Biochemist: Our target is a bacterial pyridoxamine 5'-phosphate oxidase N-terminal domain-containing protein: MRQCRGSGARPRTRRPDVGTIPKTLHEHINTAFPANVCLVATVLPSGFAQVTPRGSTMVYDDDHLALWERGKGSTNANLKDKTKVTVFLRKPQLREAGVLPKGGIARFYGTAEIHRSGAAYEEVWRRLVQPEKDRDPDKKGFAVLIKVERSEDLDGQPLALA

The starting design is a 73-residue minibinder: MRKFKSAEEMSDAFIEEAKNASPEELAKLADEYTKAMAQFEPDKAMIFAMAIFTAVDNMSPEDTIEFIDRMES

Backbone model:
Amino acid sequence: MRQCRGSGARPRTRRPDVGTIPKTLHEHINTAFPANVCLVATVLPSGFAQVTPRGSTMVYDDDHLALWERGKGSTNANLKDKTKVTVFLRKPQLREAGVLPKGGIARFYGTAEIHRSGAAYEEVWRRLVQPEKDRDPDKKGFAVLIKVERSEDLDGQPLALA
Amino acid sequence: MRKFKSAEEMSDAFIEEAKNASPEELAKLADEYTKAMAQFEPDKAMIFAMAIFTAVDNMSPEDTIEFIDRMES
């Protein structure tokens, strides 16, 4: 029996089974719509924030959120590779459960990555909730992955990642 | 574009107008107030986010679907 060692490189930031999106929040994000809706904020060229609701918000994997965009509105014009994005989740039940202390709100800070074809594009479409598919029956939109860099509660305190 | 004395005043106005809005009317209102948010520094974005959450909290799932359909056209 041999063990391959000596490459030496290790992940620097966290254990392999811990992502930047708390696992306890994955289902809450994925089911936020239509009982409520996640909000997506970007910074306009002017430097001011824009906040819009996005029913397509989902957890793509432990480190990424995703959206499906259909090409309308100023948020769409603003979303391109490297755009900074903040996503808001609100679930009052999570305050009651002791998971999120203020307002039941989590904030996810990330960076957009645009996918107009390929595996991520197809996977986001496949997972898209039916009301959002119905709005784009010809599949003319595109996927936006959001690499989540940190997750915070409303007070700005880091969320527990496990 | 409407002018407000504060982000709190804008949020309160949105919530009040939203109470009686159909999903279509709410989508137009949200689009208008999204643009109006440019009157304020970005650190006020959460005040408007809470206003949107408040409006949607009281909608049926069916009305929320219609609202989002009208918003993301």

How does it sit?

Structural biologist: Mainly on its third and fourth helices. Helix 3 covers the target's Leu39, Phe88 and Ile105, while helix 4 lies against the target's Phe33, Pro34, Val37 and Pro53. Every structure and binding effect we discuss is computed rather than measured.

Biochemist: What is your verdict on the first round, F53K/I68A: help, hindrance or neither?

Structural biologist: A large hindrance to predicted binding. Binder Phe53 originally rests on the target's Leu39, Phe88, Leu89 and Arg90, and binder Ile68 on its Phe33, Val37 and Pro53. The variant cannot be placed reliably. Both substitutions plausibly weaken hydrophobic packing, but their effects cannot be separated.

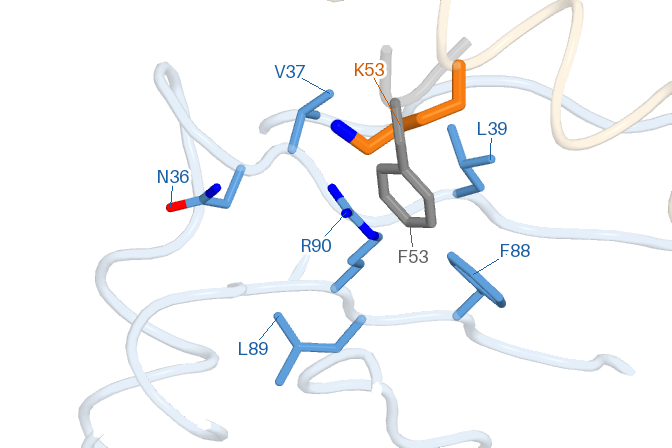
F53K, with the old side chain gray, the new one orange, and target residues including Leu39, Phe88 and Arg90 blue. Each close-up shows one of several predicted models, with close polar atoms joined by dashes; the text goes by what most predictions agree on, which may be fewer bonds.

Biochemist: What is the net effect of D57K?

Structural biologist: A predicted loss in binding. Asp57 on binder helix 3 forms a hydrogen bond with target Asn36 and a salt bridge with target Arg90. Lysine keeps neither and only grazes the arginine, whose positive charge probably repels it.

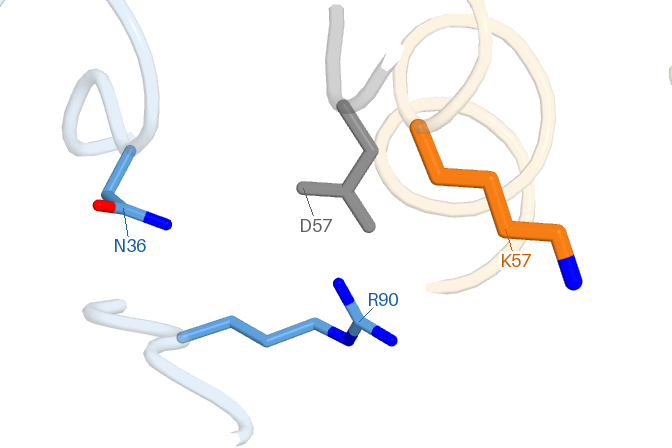
D57K beside target Asn36 and Arg90.

Biochemist: Is F67Q/I68V worth synthesizing for tighter binding?

Structural biologist: No, it is expected to bind worse. Both original helix 4 residues touch target Pro53, with Ile68 also reaching target Phe33 and Val37. The variant has no dependable pose, and this round alone cannot tell us which substitution is responsible.

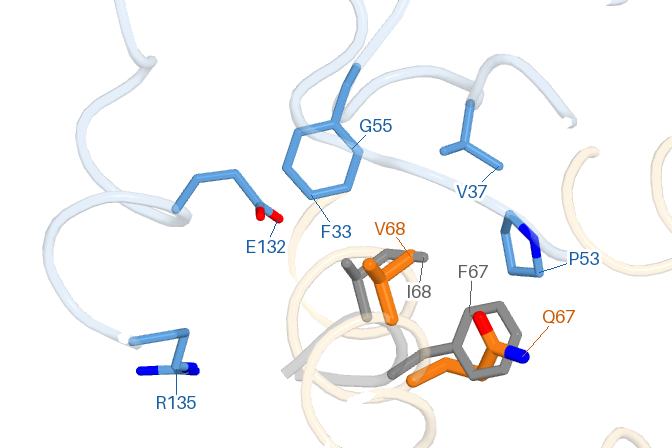
F67Q/I68V near target Phe33, Val37 and Pro53.

Biochemist: Does T34G help or hinder?

Structural biologist: Neither, really, in the prediction. Thr34 on binder helix 2 leans against target Gln50, whereas glycine makes no steady contact. Binder Glu72 also slips off target Arg54. Those contacts appear dispensable, and the starting design remains the current lead.

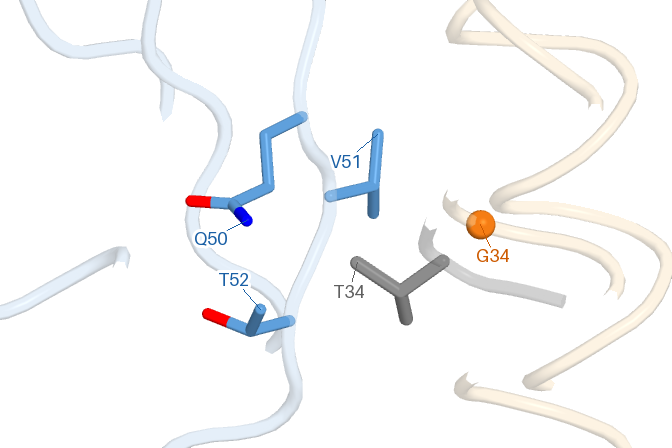
T34G with target Gln50, Val51 and Thr52.

Biochemist: On balance, what does E72K do?

Structural biologist: It has no net effect on modelled binding, so it is not kept. In the binder's tail, Glu72 pairs with target Arg135 and hydrogen-bonds to the backbone of target Gly55, but sits near the like charge of target Glu132. With lysine, the tail instead makes backbone hydrogen bonds to target Ser74 and Thr75, partly through binder Ser73. It looks like an even trade.

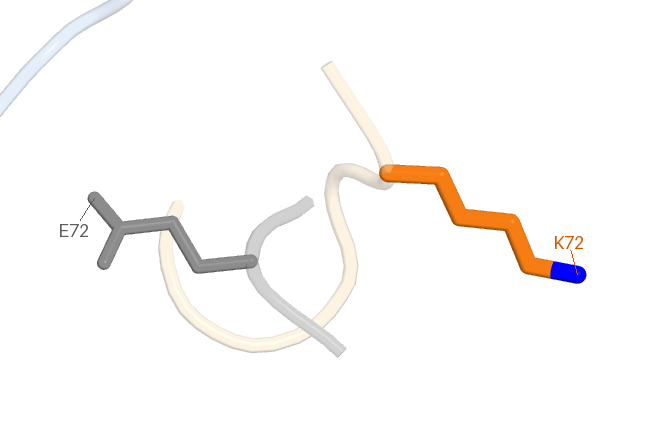
E72K, with the old binder laid onto the new pose and no target residue close enough to draw.

Biochemist: Would F40D/I68F be worth making?

Structural biologist: No, its predicted binding is far worse. The binder's loop residue Phe40 only brushes target Phe48, while Ile68 nestles against target Phe33, Val37 and Pro53. A bulky ring might crowd that patch, but without a trustworthy pose I cannot exclude harm from the aspartate.

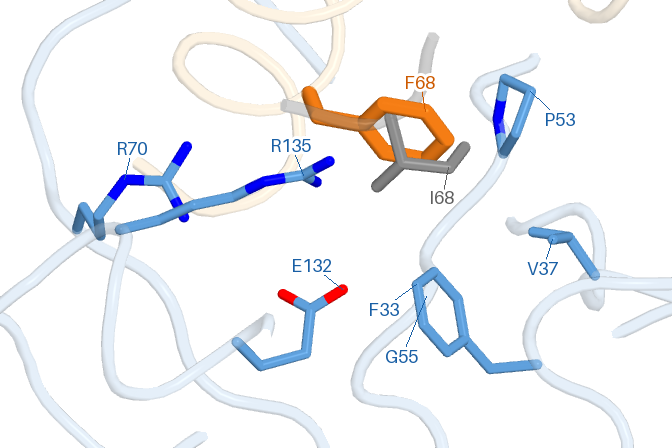
I68F among target Phe33, Val37 and Pro53.

Biochemist: What is your verdict on F53I?

Structural biologist: A hindrance, by the calculations. The binder's phenylalanine spans target Leu39, Phe88, Leu89 and Arg90, and with isoleucine no convincing arrangement emerges. I infer that being hydrophobic is not enough here, and that the ring's breadth matters.

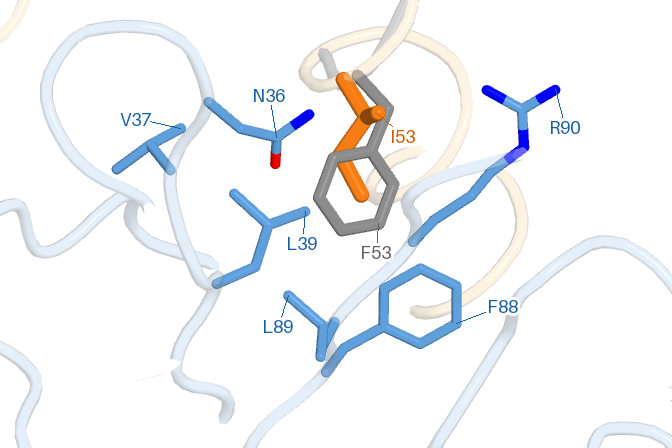
F53I facing target Leu39, Phe88, Leu89 and Arg90.

Biochemist: What is the net result of T34G/I68F?

Structural biologist: A computed loss in binding. The original residues touch target Gln50 and the patch around target Val37, respectively, but where their replacements sit is uncertain. Since T34G alone changes little, suspicion falls on the phenylalanine.

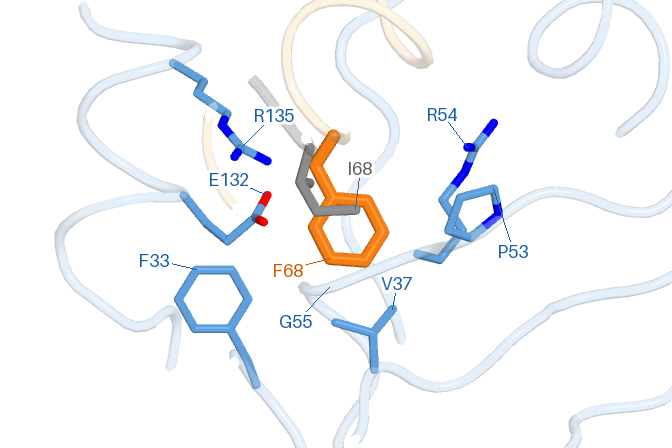
I68F with target Phe33, Val37, Pro53 and Arg54.

Biochemist: Does I65N/D69L merit synthesis?

Structural biologist: No, weaker binding is expected. On binder helix 4, Ile65 contacts target Phe33, Pro34 and Pro131, and Asp69 forms a salt bridge with target Arg135. Asparagine is polar and leucine cannot pair with a charge, so either could hurt, though no reliable pose shows how.

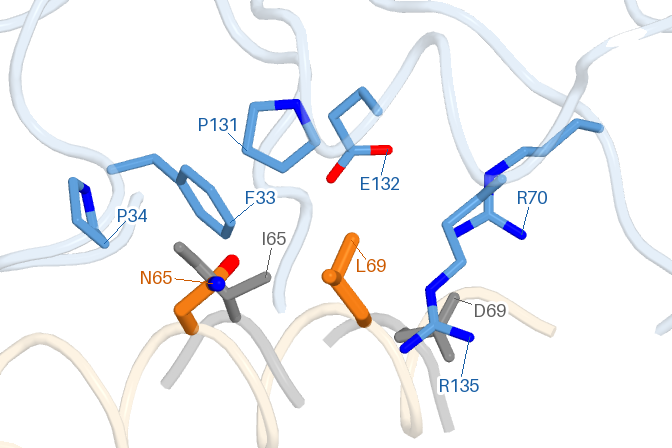
I65N/D69L near target Phe33, Pro34, Pro131 and Arg135.

Biochemist: Is I68V alone a help, a hindrance or neither?

Structural biologist: A large help to predicted binding, and it becomes the current lead. Valine keeps isoleucine's contacts with target Phe33, Val37 and Pro53, while binder Asp69 gains a salt bridge to target Arg70. Being one carbon smaller may let the helix settle better. This also points to F67Q as the liability in the earlier pairing.

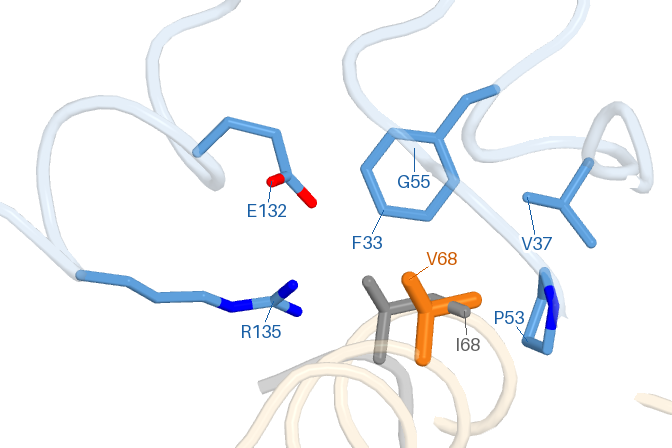
I68V against target Phe33, Val37 and Pro53.

Biochemist: What is the net effect of adding T64N to the current lead?

Structural biologist: Essentially none is predicted, so threonine stays. Thr64 on binder helix 4 rests against target Phe33 and Pro34, whereas asparagine hydrogen-bonds to the backbone of target Pro34 and Asn36. The polar bonds seem to offset the lost packing.

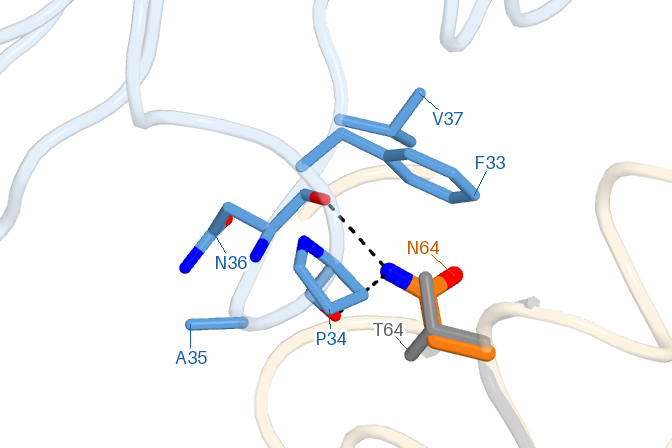
T64N beside target Phe33, Pro34 and Asn36.

Biochemist: Would you synthesize V68F for tighter binding?

Structural biologist: No, it is predicted to bind far worse. The ring still meets target Val37 and Pro53 but loses Phe33. Despite some new contacts elsewhere, binder Val56 leaves target Asn36 and Val37, and binder Thr34 leaves target Gln50. The extra bulk probably shifts the binder out of its seat.

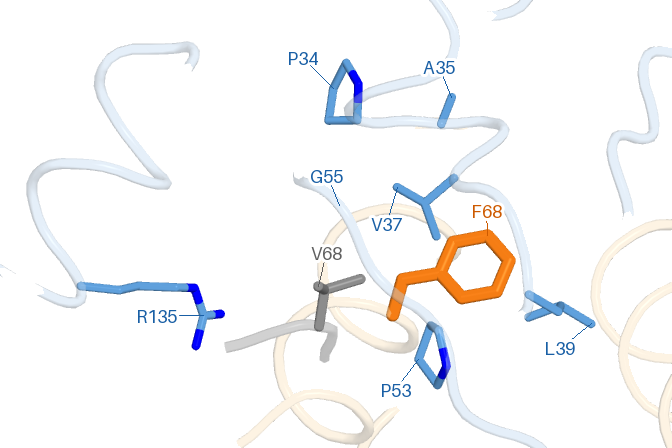
V68F near target Val37, Leu39 and Pro53.

Biochemist: How do you judge I52V/V56A?

Structural biologist: A major hindrance to modelled binding. On binder helix 3, Ile52 reaches target Leu39 and Val51, but valine retains only Leu39. Binder Val56 covers target Asn36 and Val37, while alanine scarcely reaches Asn36. Trimming both probably leaves this stretch underpacked.

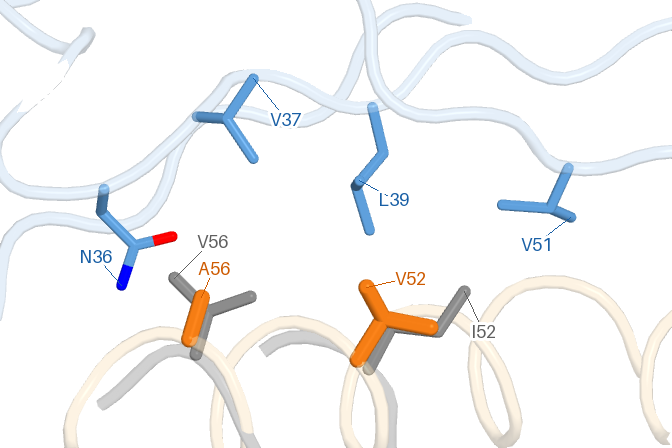
I52V/V56A with target Asn36, Val37, Leu39 and Val51.

Biochemist: What does M50L/E72K do overall?

Structural biologist: It gives a predicted gain in binding, and both substitutions join the current lead. Met50 on binder helix 3 touches target Ile105 and Leu154; leucine keeps only Leu154. The binder's new Lys72 gives up glutamate's salt bridge to target Arg70, escapes the like-charge pairing with target Glu132, and just skims the target's Lys72, Gly73 and Ser74.

Elsewhere, binder Thr34 trades target Gln50 for a hydrogen bond to the target's Val51 backbone, and binder Met37 and Met71 pick up target Ala49 and Thr52, respectively. That resettling may explain the gain, but neither substitution is tried alone on this background.

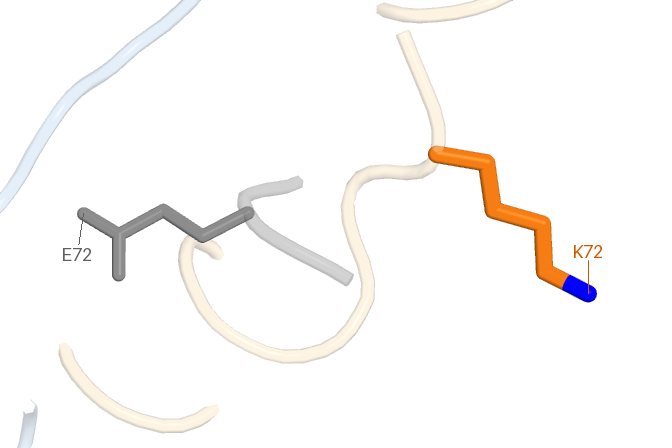
E72K, with the old binder superimposed on the new pose and no target residue near enough to show.

Biochemist: Is F53A a candidate for synthesis?

Structural biologist: No, its computed binding is weaker. Alanine retains target Arg90 but loses Leu39, Phe88 and Leu89. Binder Ala49 now reaches target Leu39, and binder Leu50 switches from target Leu154 to Ile105, apparently without making up for the missing ring.

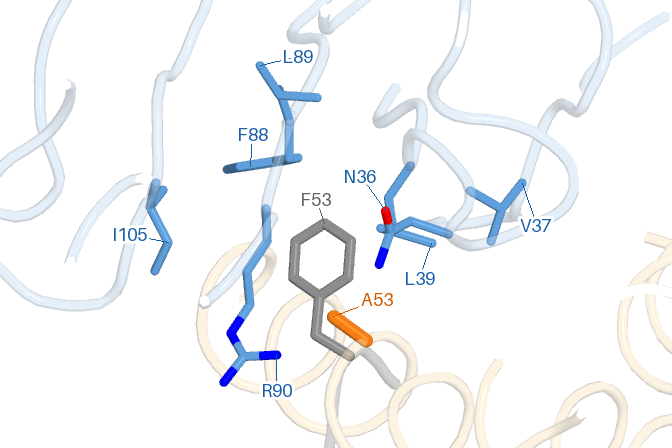
F53A facing target Leu39, Phe88, Arg90 and Ile105.

Biochemist: Does F48L/P61D help, hinder or do neither?

Structural biologist: It is predicted to hinder greatly. Phe48 on binder helix 3 contacts target Val51, and Pro61 on helix 4 meets target Pro34. The variant's placement is unresolved, so the cause could be the lost ring, the new charge at a nonpolar contact, or both.

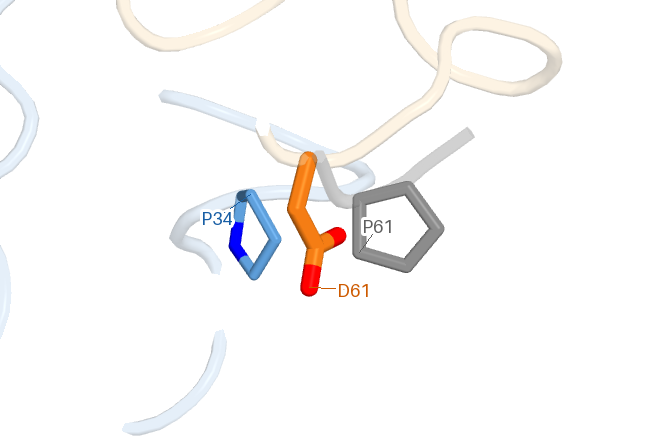
P61D beside target Pro34.

Biochemist: Where does T34N leave binding?

Structural biologist: With a predicted net gain, making this the current lead. Asparagine keeps threonine's hydrogen bond to the backbone of target Val51 and also lies against target Gln50. Its longer polar side chain may allow both contacts at once.

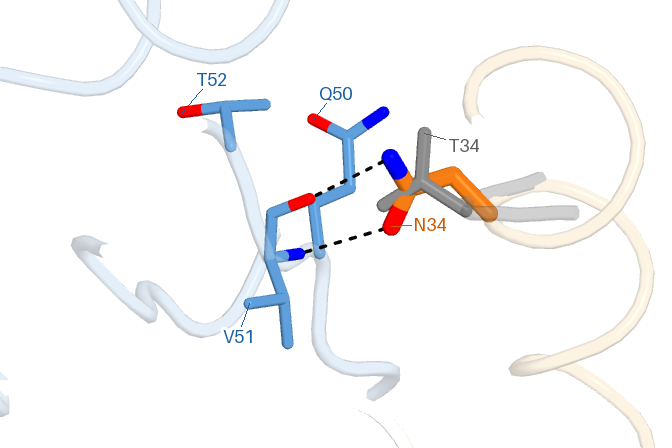
T34N alongside target Gln50, Val51 and Thr52.

Biochemist: Is M46Q worth making?

Structural biologist: Probably not; predicted binding looks unchanged, so methionine stays. Glutamine on binder helix 3 preserves the contacts with target Phe88, Arg107 and Leu154 and adds a hydrogen bond to Arg107. The cost of taking its amide out of water may cancel that benefit.

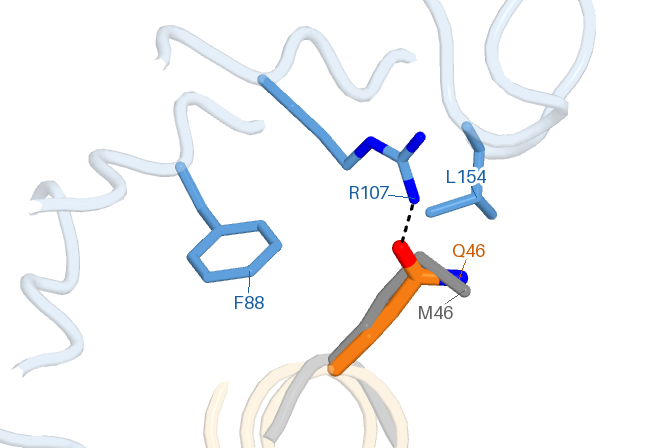
M46Q with target Phe88, Arg107 and Leu154.

Biochemist: Which design comes out best overall?

Structural biologist: The one carrying T34N/M50L/I68V/E72K, which has a confidently modelled interface and is predicted to bind far better than the start: MRKFKSAEEMSDAFIEEAKNASPEELAKLADEYNKAMAQFEPDKAMIFALAIFTAVDNMSPEDTIEFVDRMKS

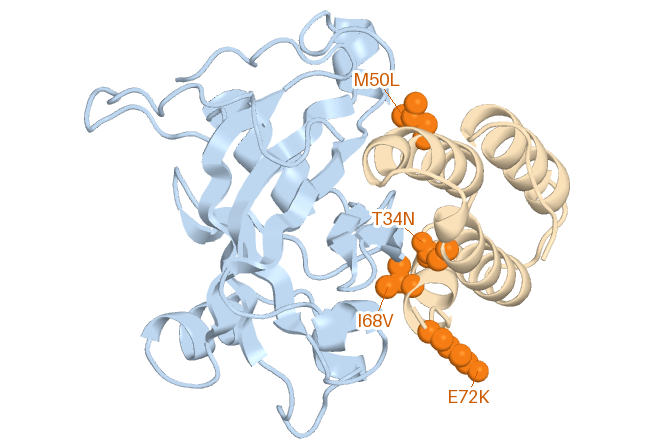
The whole final complex, with the target pale blue, the binder pale orange and side chains that differ from the start as orange spheres.

Biochemist: So what does this target want from a binder?

Structural biologist: The predictions favor a closely fitted hydrophobic face on helices 3 and 4. At binder position 53 they prefer an aromatic ring over target Leu39 and Phe88, and at 68 a compact valine against target Phe33, Val37 and Pro53. Around these, they favor binder Asp57 opposite target Arg90 and binder Asn34 at the target's Val51 backbone. Binder Phe67 looks worth keeping, while Leu50 and Lys72 are supported only as a pair. Binder positions 46 and 64 tolerate polar amides.

They disfavor isoleucine or alanine at binder position 53, a bulky ring at 68 and a positive charge at 57. They also caution against shrinking 52 and 56, or disturbing 65 and 69 or 48 and 61, although that evidence comes only from paired substitutions.